Mutations in a nanobody designed against sulfide dehydrogenase

The target is sulfide dehydrogenase from Candidatus Pelagibacterales.

Target sequence: MKKNNFFYSLIVISILSFIPVKADQKFDLGKDLFLNKGNCAMCHMLADAQSSGMIGPNLNELRPDKMIIENVVKNGIGVMPAFEGMLSSEEIEAVAHYVSIAANN

Starting nanobody, numbered sequentially along the chain: QVQLQESGGGLVQAGGSLRLSCAASGFIEGIWLVGWYRQAPGKEREFVAAIVRDDTIHYADSVKGRFTISRDNAKNTVYLQMNSLKPEDTAVYYCAALLRRARELPRYWGQGTQVTVSS

Here is the predicted structure of the unmutated complex.
């Protein structure tokens, strides 16, 4: 006797609707560093951070990739200080992660 | 550990001039940048001008040609000469100092001084 398994098909759709949004902890850490420990907002314009600095380039216009940001934050350039020794390698990576995403918003 | 004292704000008519002062005291060794920022009611705080330890100077586009930043190292004081003032320059003006320490870049703010430009 072919029992109807059709009742199982109607339930699957509703389960897929409730996948939780994944938090980006590195983005949150990077934003906090940008605003606080790194003081990046004092010099850089970045709309997500509500910063208007013009000592450094406008990051929404520059749209730097993450690896370039890591290198420049680590080593400094011109009036921008090197952050090696002030921020850990993990913190530098977090701020670079944040800026690379936020600059394209 | 660093105190910044702003002065020179006030009420002025459009087209007028004001000179703001930011006097630094306390443990001021390591100041590498002093800047002016402003906040109008209901708006975000925005950059105005800065002077770096190497005498490099930066201005916001909205103030270029009207504002001049300068420094007197003997008095540990930074000035903002504001000419051709407009009503849109009305804001609380804050002085800020960024310092280089061995393991951090601490930031200090002054209390702010009100600038009001009447039309």
């Amino acid at each position: 006797m072919k029992k109807n398994n059709f009742f199982y098909s109607l339930i699957v759709i509703s389960i897929l609707s409730f996948i939780p949004v994944k938090a980006d902890q590195k983005f949150d850490l990077g934003k906090d560093l940008f605003l606080n420990k790194g003081n990046c907002a004092m010099c850089h314009m970045l709309a997500d951070a509500q910063s208007s600095g013009m000592i450094g380039p406008n990051l929404n216009e520059l749209r730097p990739d993450k690896m370039i940001i890591e290198n420049v934050v680590k080593n400094g350039i011109g009036v921008m200080p090197a952050f090696e020794g002030m921020l850990s390698s993990e913190e530098i990576e977090a701020v670079a992660h944040y800026v690379s995403i936020a600059a394209n918003n | 550990q660093v105190q910044l004292q702003e002065s020179g704000g006030g009420l002025v008519q459009a087209g007028g001039s004001l000179r703001l002062s930011c006097a630094a005291s306390g443990f001021i060794e390591g100041i590498w940048l002093v800047g002016w920022y402003r906040q109008a009611p209901g708006k975000e705080r925005e950059f105005v001008a800065a002077i770096v330890r190497d005498d490099t100077i930066h201005y916001a586009d909205s103030v270029k040609g009207r504002f001049t930043i300068s420094r007197d190292n003997a008095k540990n004081t930074v000035y903002l000469q504001m000419n051709s003032l407009k009503p849109e320059d009305t804001a609380v003006y804050y002085c800020a100092a960024l310092l280089r320490r061995a393991r951090e870049l601490p930031r200090y703010w002054g209390q702010g001084t009100q600038v009001t430009v009447s039309s």

All structures and effects on binding described here come from calculation rather than experiment.

Trial 1, Arg103Gly, is predicted to leave binding essentially unchanged, and the starting design remains the parent sequence. Arg103, in the binder's CDR3, only grazes target Gly85 and Met86, and glycine does the same. The long, charged side chain therefore appears to contribute little.

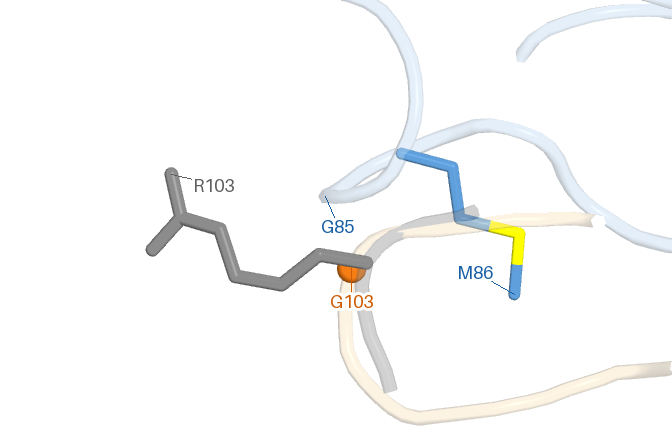
Arg103Gly beside target Gly85 and Met86, with the old side chain in gray, the new residue in orange and target residues in blue. Here and below, any dashes link polar atoms that lie close in one sampled model; the text follows the consensus of the predictions, so the two can differ.

Trial 2, Asp54Ser/His58Met/Arg101Ile/Glu104Phe, is strongly disfavored by the calculation. In the parent sequence, CDR2 His58 rests against target Ile55, while Asp54 skims target Val79 and the CDR3 residues Arg101 and Glu104 skim target Met86. The variant has no reliable bound structure. Losing the histidine ring or several charges could matter, but the effects cannot be separated.

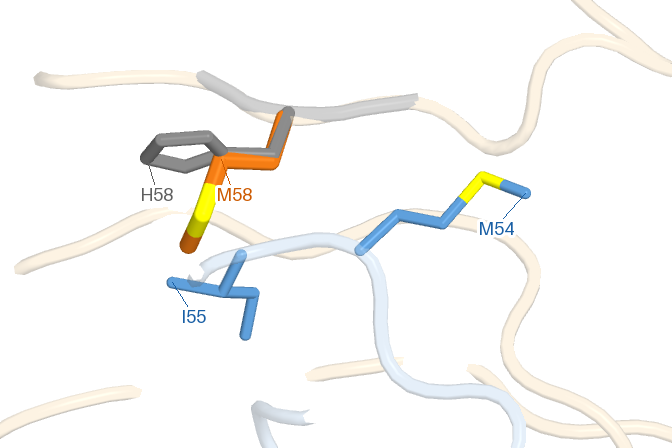
His58Met near target Met54 and Ile55, with the variant superimposed on the parent pose.

In trial 3, Trp32Arg/Arg53Ser/His58Tyr/Arg103Gly is predicted to bind far more weakly. The mutations replace CDR1 Trp32, which lies against target Pro81, and His58, which meets target Ile55; binder Arg53 and Arg103 make little or no contact. No dependable complex emerges. Aromatic faces pair well with proline rings, so loss of Trp32 is one possible cause.

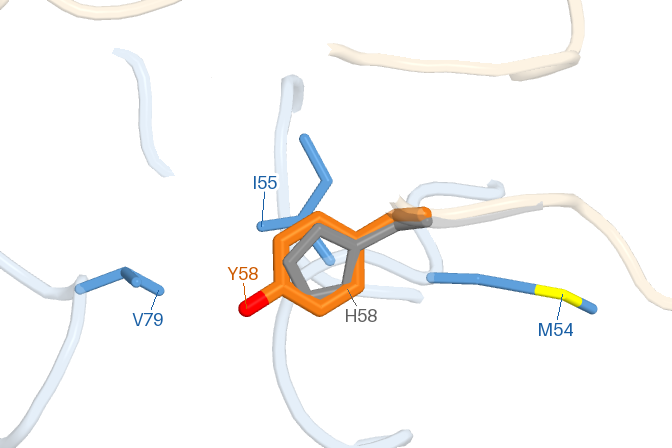
His58Tyr overlaid on the parent pose, with target Met54, Ile55 and Val79.

Trial 4, Trp32Phe/Val52Ile/Leu98Tyr/Arg107Leu, is predicted to impair binding severely. In the parent CDR3, Leu98 and Arg107 both press against target Asn39 and Met42, and Arg107 hydrogen bonds to target Asn39 and the backbone of Leu35. A leucine side chain cannot form such bonds, and tyrosine may crowd position 98. The variant cannot be placed reliably, and the milder changes facing target Pro81 and Val79 may also contribute.

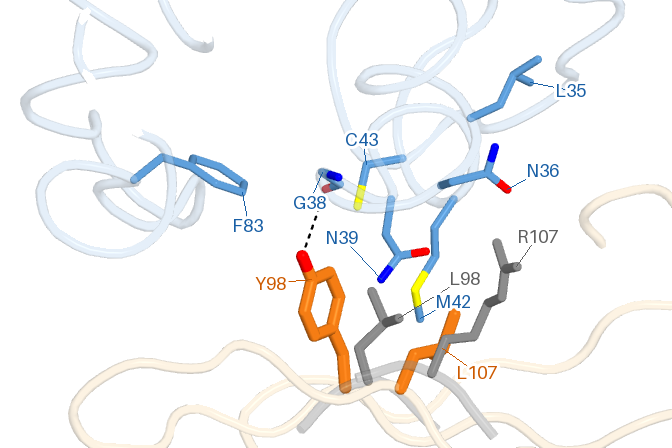
Leu98Tyr/Arg107Leu among target residues including Leu35, Asn39 and Met42.

In trial 5, Leu98Met alone is strongly disfavored by the calculation. The parent leucine sits against target Asn39 and Met42, whereas the variant has no well-defined binding mode. Methionine is also hydrophobic and similar in size, but is unbranched and more flexible, which suggests that this site depends on the shape of leucine.

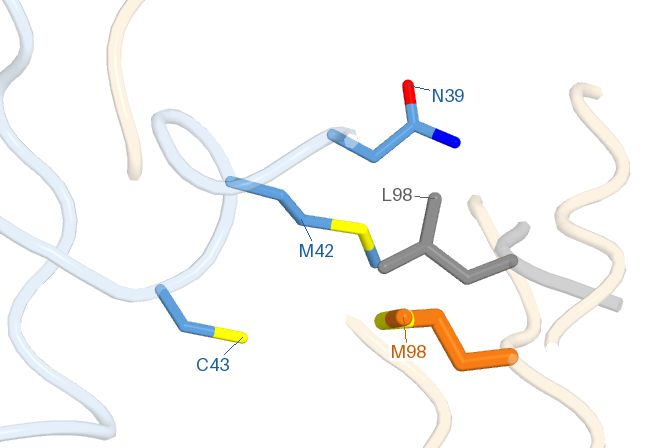
Leu98Met with target Asn39, Met42 and Cys43.

Trial 6, Ala50Tyr/Ala96Ile/Arg107Leu, is predicted to bind much more weakly. Binder Ala50 in CDR2 contacts target Ile55, and Ala96 at the base of CDR3 just reaches target Met42. Larger side chains may not fit where these methyl groups sit, and the hydrogen-bonding group of Arg107 is again removed. With no trustworthy model of the complex, either explanation remains possible.

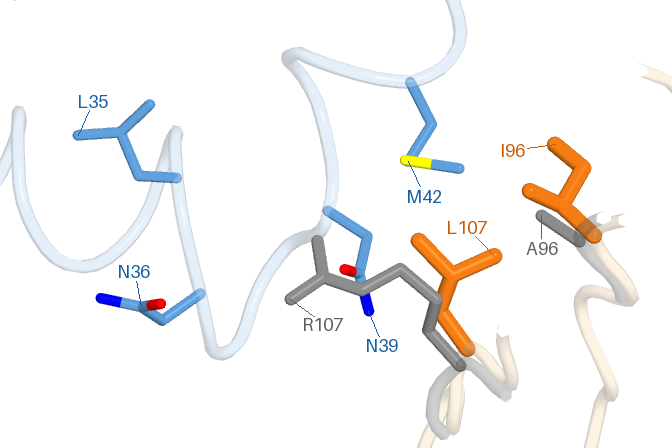
Ala96Ile/Arg107Leu superimposed on the parent pose, near target Leu35, Asn36, Asn39 and Met42.

In trial 7, Glu104Trp is predicted to impair binding greatly. Binder Glu104 makes only a glancing contact with target Met86, and the variant's placement is uncertain, so the contacts do not explain the result. A bulky ring in place of the carboxylate might disturb the conformation of CDR3.

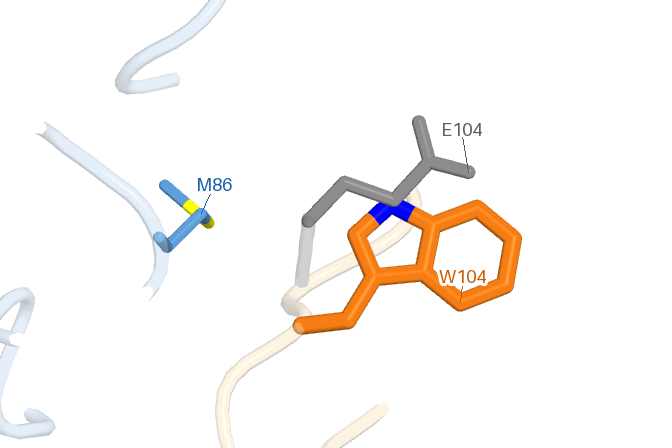
Glu104Trp beside target Met86.

Trial 8, Arg101Thr/Ala102Pro/Arg103Gly/Leu105Met, is heavily disfavored by the calculation. Binder residues 101 to 103 lie at the rim of the interface, but Leu105 nestles against target Pro81, Phe83 and Met86 while its backbone hydrogen bonds to target Asn39. Altering this hydrophobic anchor or reshaping the loop could be responsible, although no reliable structure is available to distinguish them.

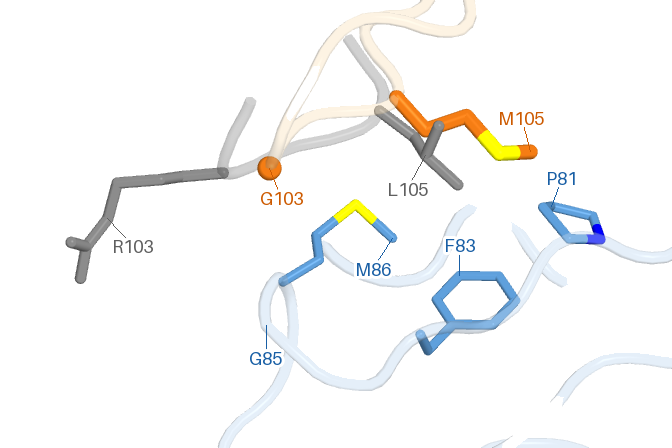
Arg103Gly/Leu105Met with target Pro81, Phe83, Gly85 and Met86.

In trial 9, the His58Trp variant is predicted to bind far more weakly. The parent histidine lies against target Ile55, but with tryptophan no convincing complex is obtained. The fused indole ring may be too broad for the space beside that isoleucine.

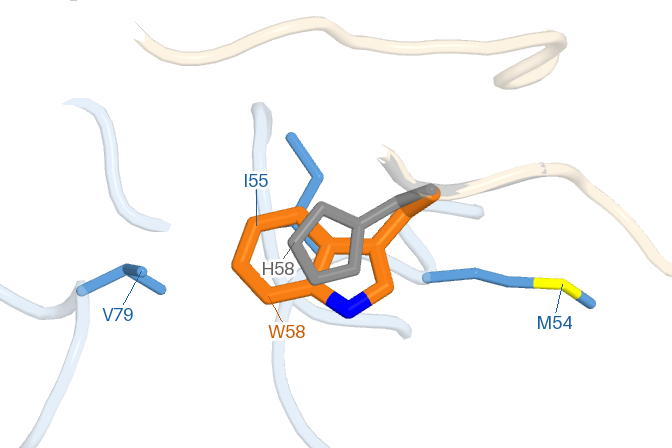
His58Trp laid over the parent pose, with target Met54, Ile55 and Val79.

Trial 10, Ala50Trp/Leu98Gln/Arg103Thr/Arg107Ile, is predicted to impair binding severely. It places a large ring where binder Ala50 meets target Ile55, puts a polar amide beside target Met42, and removes the arginine that bonds to target Leu35 and Asn39. Any of these could be costly, and the bound arrangement is unresolved.

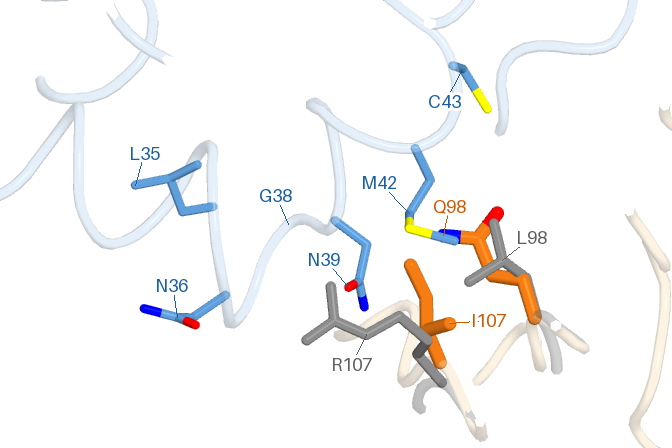
Leu98Gln/Arg107Ile overlaid on the parent pose, among target residues including Leu35, Asn39 and Met42.

In trial 11, His58Tyr is predicted to improve binding and enters the parent sequence. Tyrosine rests against target Ile55 as histidine did, so the gain involves no new partner. Its six-membered ring may cover the aliphatic side chain better without the breadth of tryptophan. Together with the neutral effect of Arg103Gly, this points to Trp32Arg or Arg53Ser as the likelier liability in trial 3.

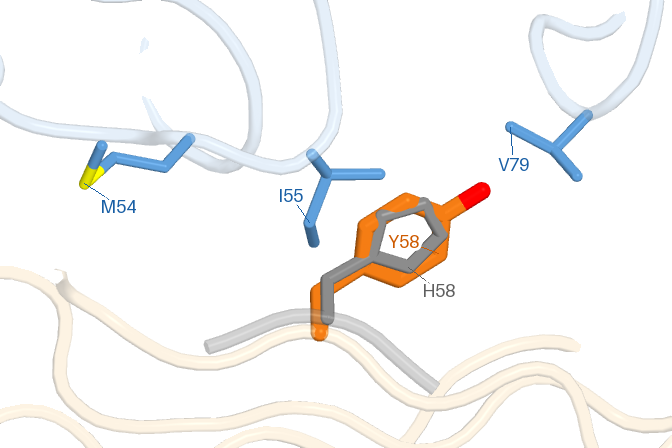
His58Tyr with target Met54, Ile55 and Val79.

Trial 12, Thr56Ser/Arg100Lys/Arg103Gly, is favored by the calculation, and all three mutations are carried forward. Whereas CDR3 Arg100 only brushed target Pro81, Lys100 hydrogen bonds to the backbone of target Ala82 and lies along Met86. Binder Ser56 gains a faint contact with target Val79, and Gly103 stays peripheral. Lysine, with an amine for a backbone carbonyl and an aliphatic stem for methionine, is a plausible source of the gain, but it is not tested alone.

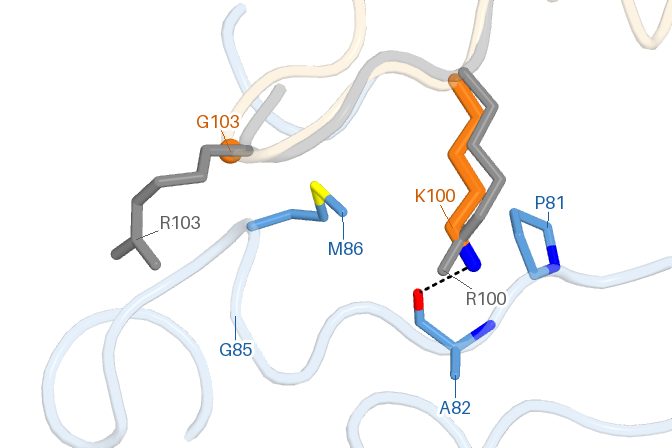
Arg100Lys/Arg103Gly with target Pro81, Ala82, Gly85 and Met86.

In trial 13, Leu33Trp is predicted to bind much more weakly than the updated parent sequence. CDR1 Leu33 shares target Ile55 with binder Phe47, Ala50 and Tyr58. The variant cannot be positioned with confidence, perhaps because this cluster leaves no room for an indole.

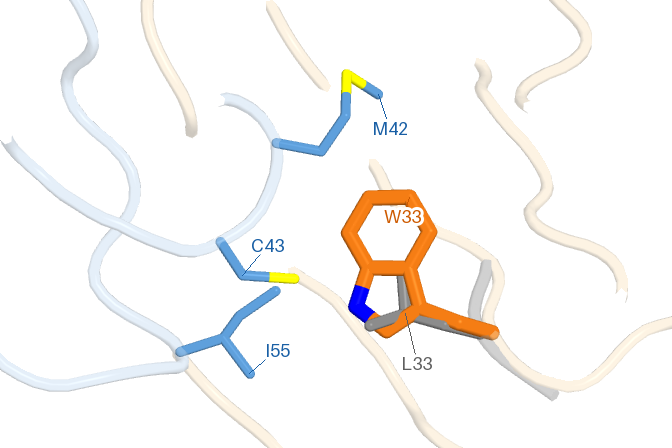
Leu33Trp superimposed on the parent pose, near target Met42, Cys43 and Ile55.

Trial 14, Tyr58Lys, is strongly disfavored by the calculation. Lysine still lies against target Ile55, so contact alone does not account for the difference. A flexible, charged chain is probably a poorer partner for this nonpolar residue than a flat ring of moderate size.

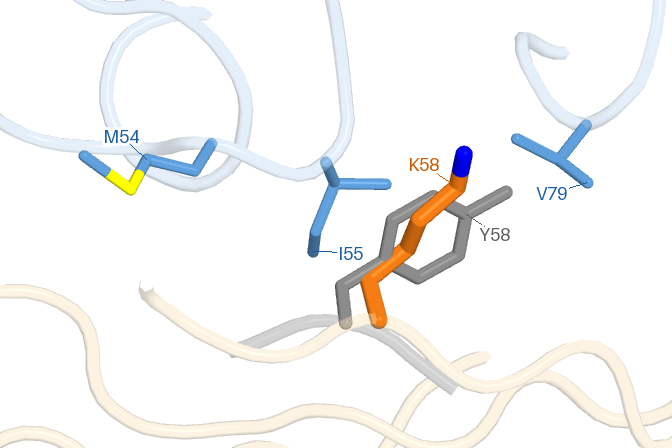
Tyr58Lys with target Met54, Ile55 and Val79.

In trial 15, Leu98Trp/Lys100Val/Leu105Ser is predicted to impair binding greatly. These CDR3 mutations enlarge the residue facing target Asn39 and Met42, remove the amine near target Ala82, and substitute a small polar group for the leucine against target Phe83 and Met86. No reliable complex results, and the loss cannot be assigned to one mutation.

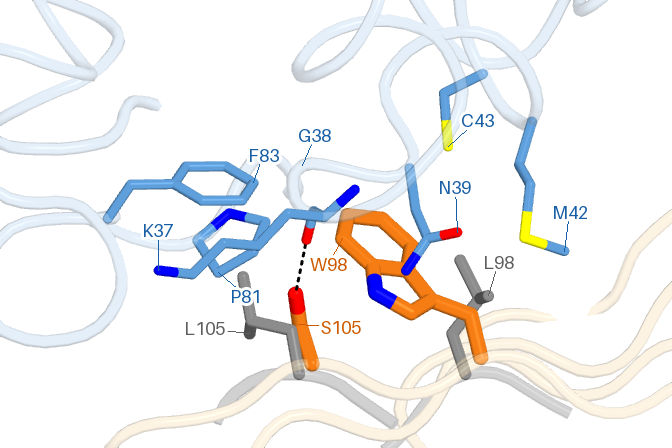
Leu98Trp/Leu105Ser among target residues including Asn39, Met42, Pro81 and Phe83.

Trial 16, Val52Leu/Ala102Pro/Glu104Gly/Pro106Tyr, is predicted to bind more tightly and becomes the parent sequence. In CDR2, the longer Leu52 settles against target Val79, which valine scarcely reached. In CDR3, Pro102 has no steady partner, while Gly104 and Tyr106 remain marginal to target Met86 and Asn39, respectively. Binder Leu105 loses its packing with target Met86, and Arg107 its packing with Asn39, though the hydrogen bonds persist. The added hydrophobic contact or a change in loop shape may outweigh these losses, but neither is isolated.

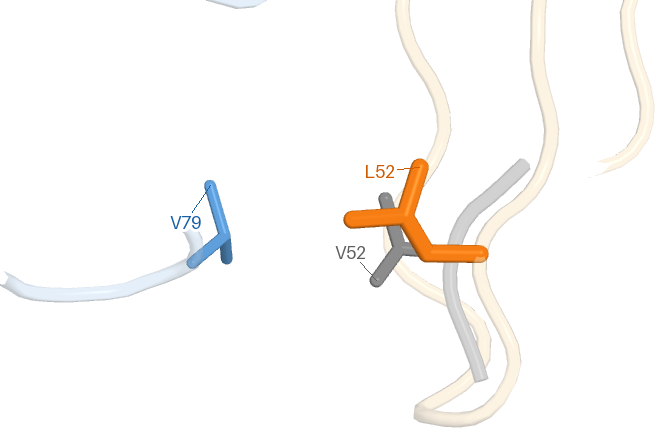
Val52Leu beside target Val79.

In trial 17, Trp32Lys/Leu52Trp/Tyr106Ser/Arg107Leu is predicted to bind far more weakly. The binder gives up its aromatic ring at target Pro81, gains bulk at target Val79, and loses the side chain that bonds to target Leu35 and Asn39; Tyr106 had little contact to lose. The variant has no dependable bound structure. Every replacement of Arg107 tried is disfavored, although always in the company of other mutations.

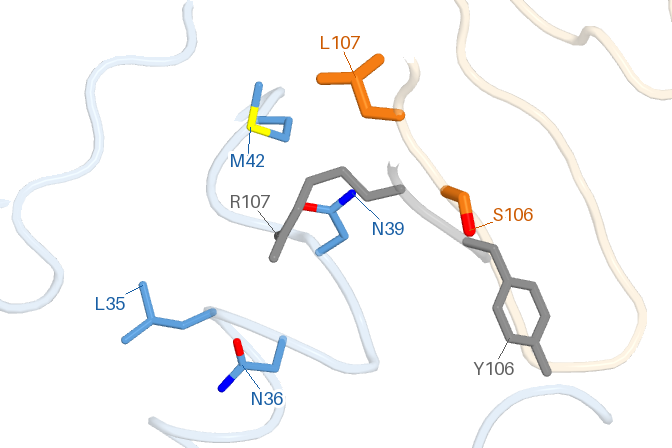
Tyr106Ser/Arg107Leu with target Leu35, Asn36, Asn39 and Met42.

Trial 18, Tyr106Asn, is about neutral in the calculation, and the parent sequence is retained. Either side chain only skims target Asn39. Elsewhere, binder Gly103 and Gly104 gain backbone-to-backbone hydrogen bonds with target Met86, and Lys100 comes to rest against it. Meanwhile binder Leu33 no longer presses on target Ile55, and Arg107 loses its bond to the target Leu35 backbone. These changes may roughly cancel.

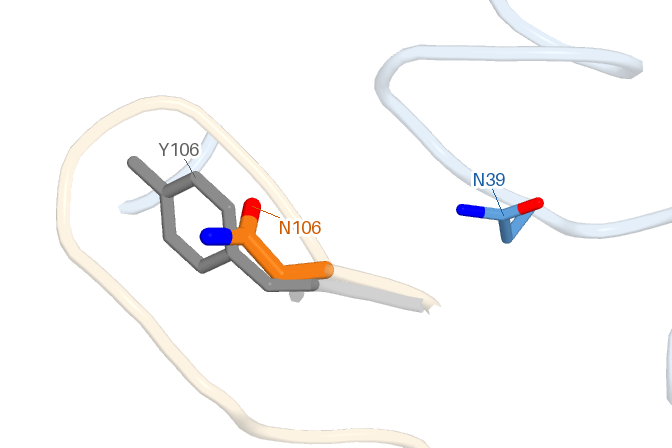
Tyr106Asn beside target Asn39.

The best design overall is that of trial 16, which carries Val52Leu/Thr56Ser/His58Tyr/Arg100Lys/Ala102Pro/Arg103Gly/Glu104Gly/Pro106Tyr. It is predicted to bind far more tightly than the starting nanobody, and its interface is modelled with confidence.

Final sequence: QVQLQESGGGLVQAGGSLRLSCAASGFIEGIWLVGWYRQAPGKEREFVAAILRDDSIYYADSVKGRFTISRDNAKNTVYLQMNSLKPEDTAVYYCAALLKRPGGLYRYWGQGTQVTVSS

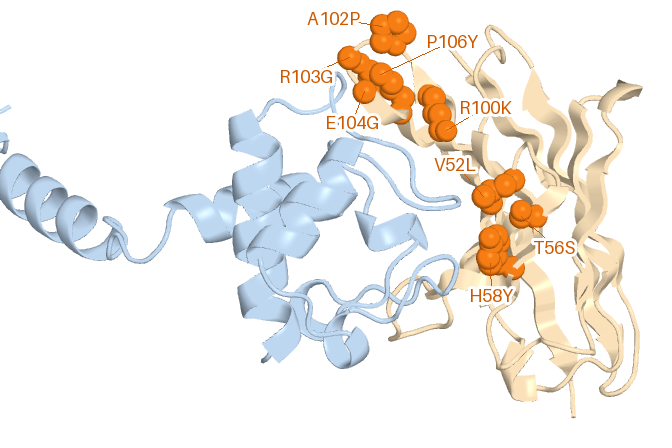
The final complex, with the target in pale blue, the binder in pale orange and side chains that differ from the start as orange spheres.

The predictions favor a binder that surrounds target Ile55 and Met42 with closely fitted, largely nonpolar side chains. Ile55 is met by binder Leu33, Phe47, the small Ala50 and Tyr58, the best residue tried at that position. Met42 is met by binder Tyr37, Leu98, Arg107 and Trp109. Around these centers, the favored design places aromatic Trp32 at target Pro81 and aliphatic Leu52 and Leu105 at target Val79 and Phe83. Lys100 also rests on Pro81 in the final model, so its earlier bond to target Ala82 does not appear to be a fixed feature.

The favored hydrogen bonds run from binder Arg107 to target Asn39 and the Leu35 backbone, from Tyr37 to the target Met42 backbone, and from the backbones of Phe47 and Leu105 to target Ser52 and Asn39, respectively. The framework thus carries a substantial part of the interface, with its Glu44 and Asp61 also lying against target Gln50 and Met54.

Single mutations argue against tryptophan at binder positions 33, 58 and 104, lysine at 58 and even methionine at 98. Combined mutations suggest, less firmly, keeping Ala50 small and preserving Trp32, Leu105 and Arg107. Positions 103 and 106 tolerate some change, and overall the calculations favor modest adjustments of fit over large additions of bulk at the core contacts.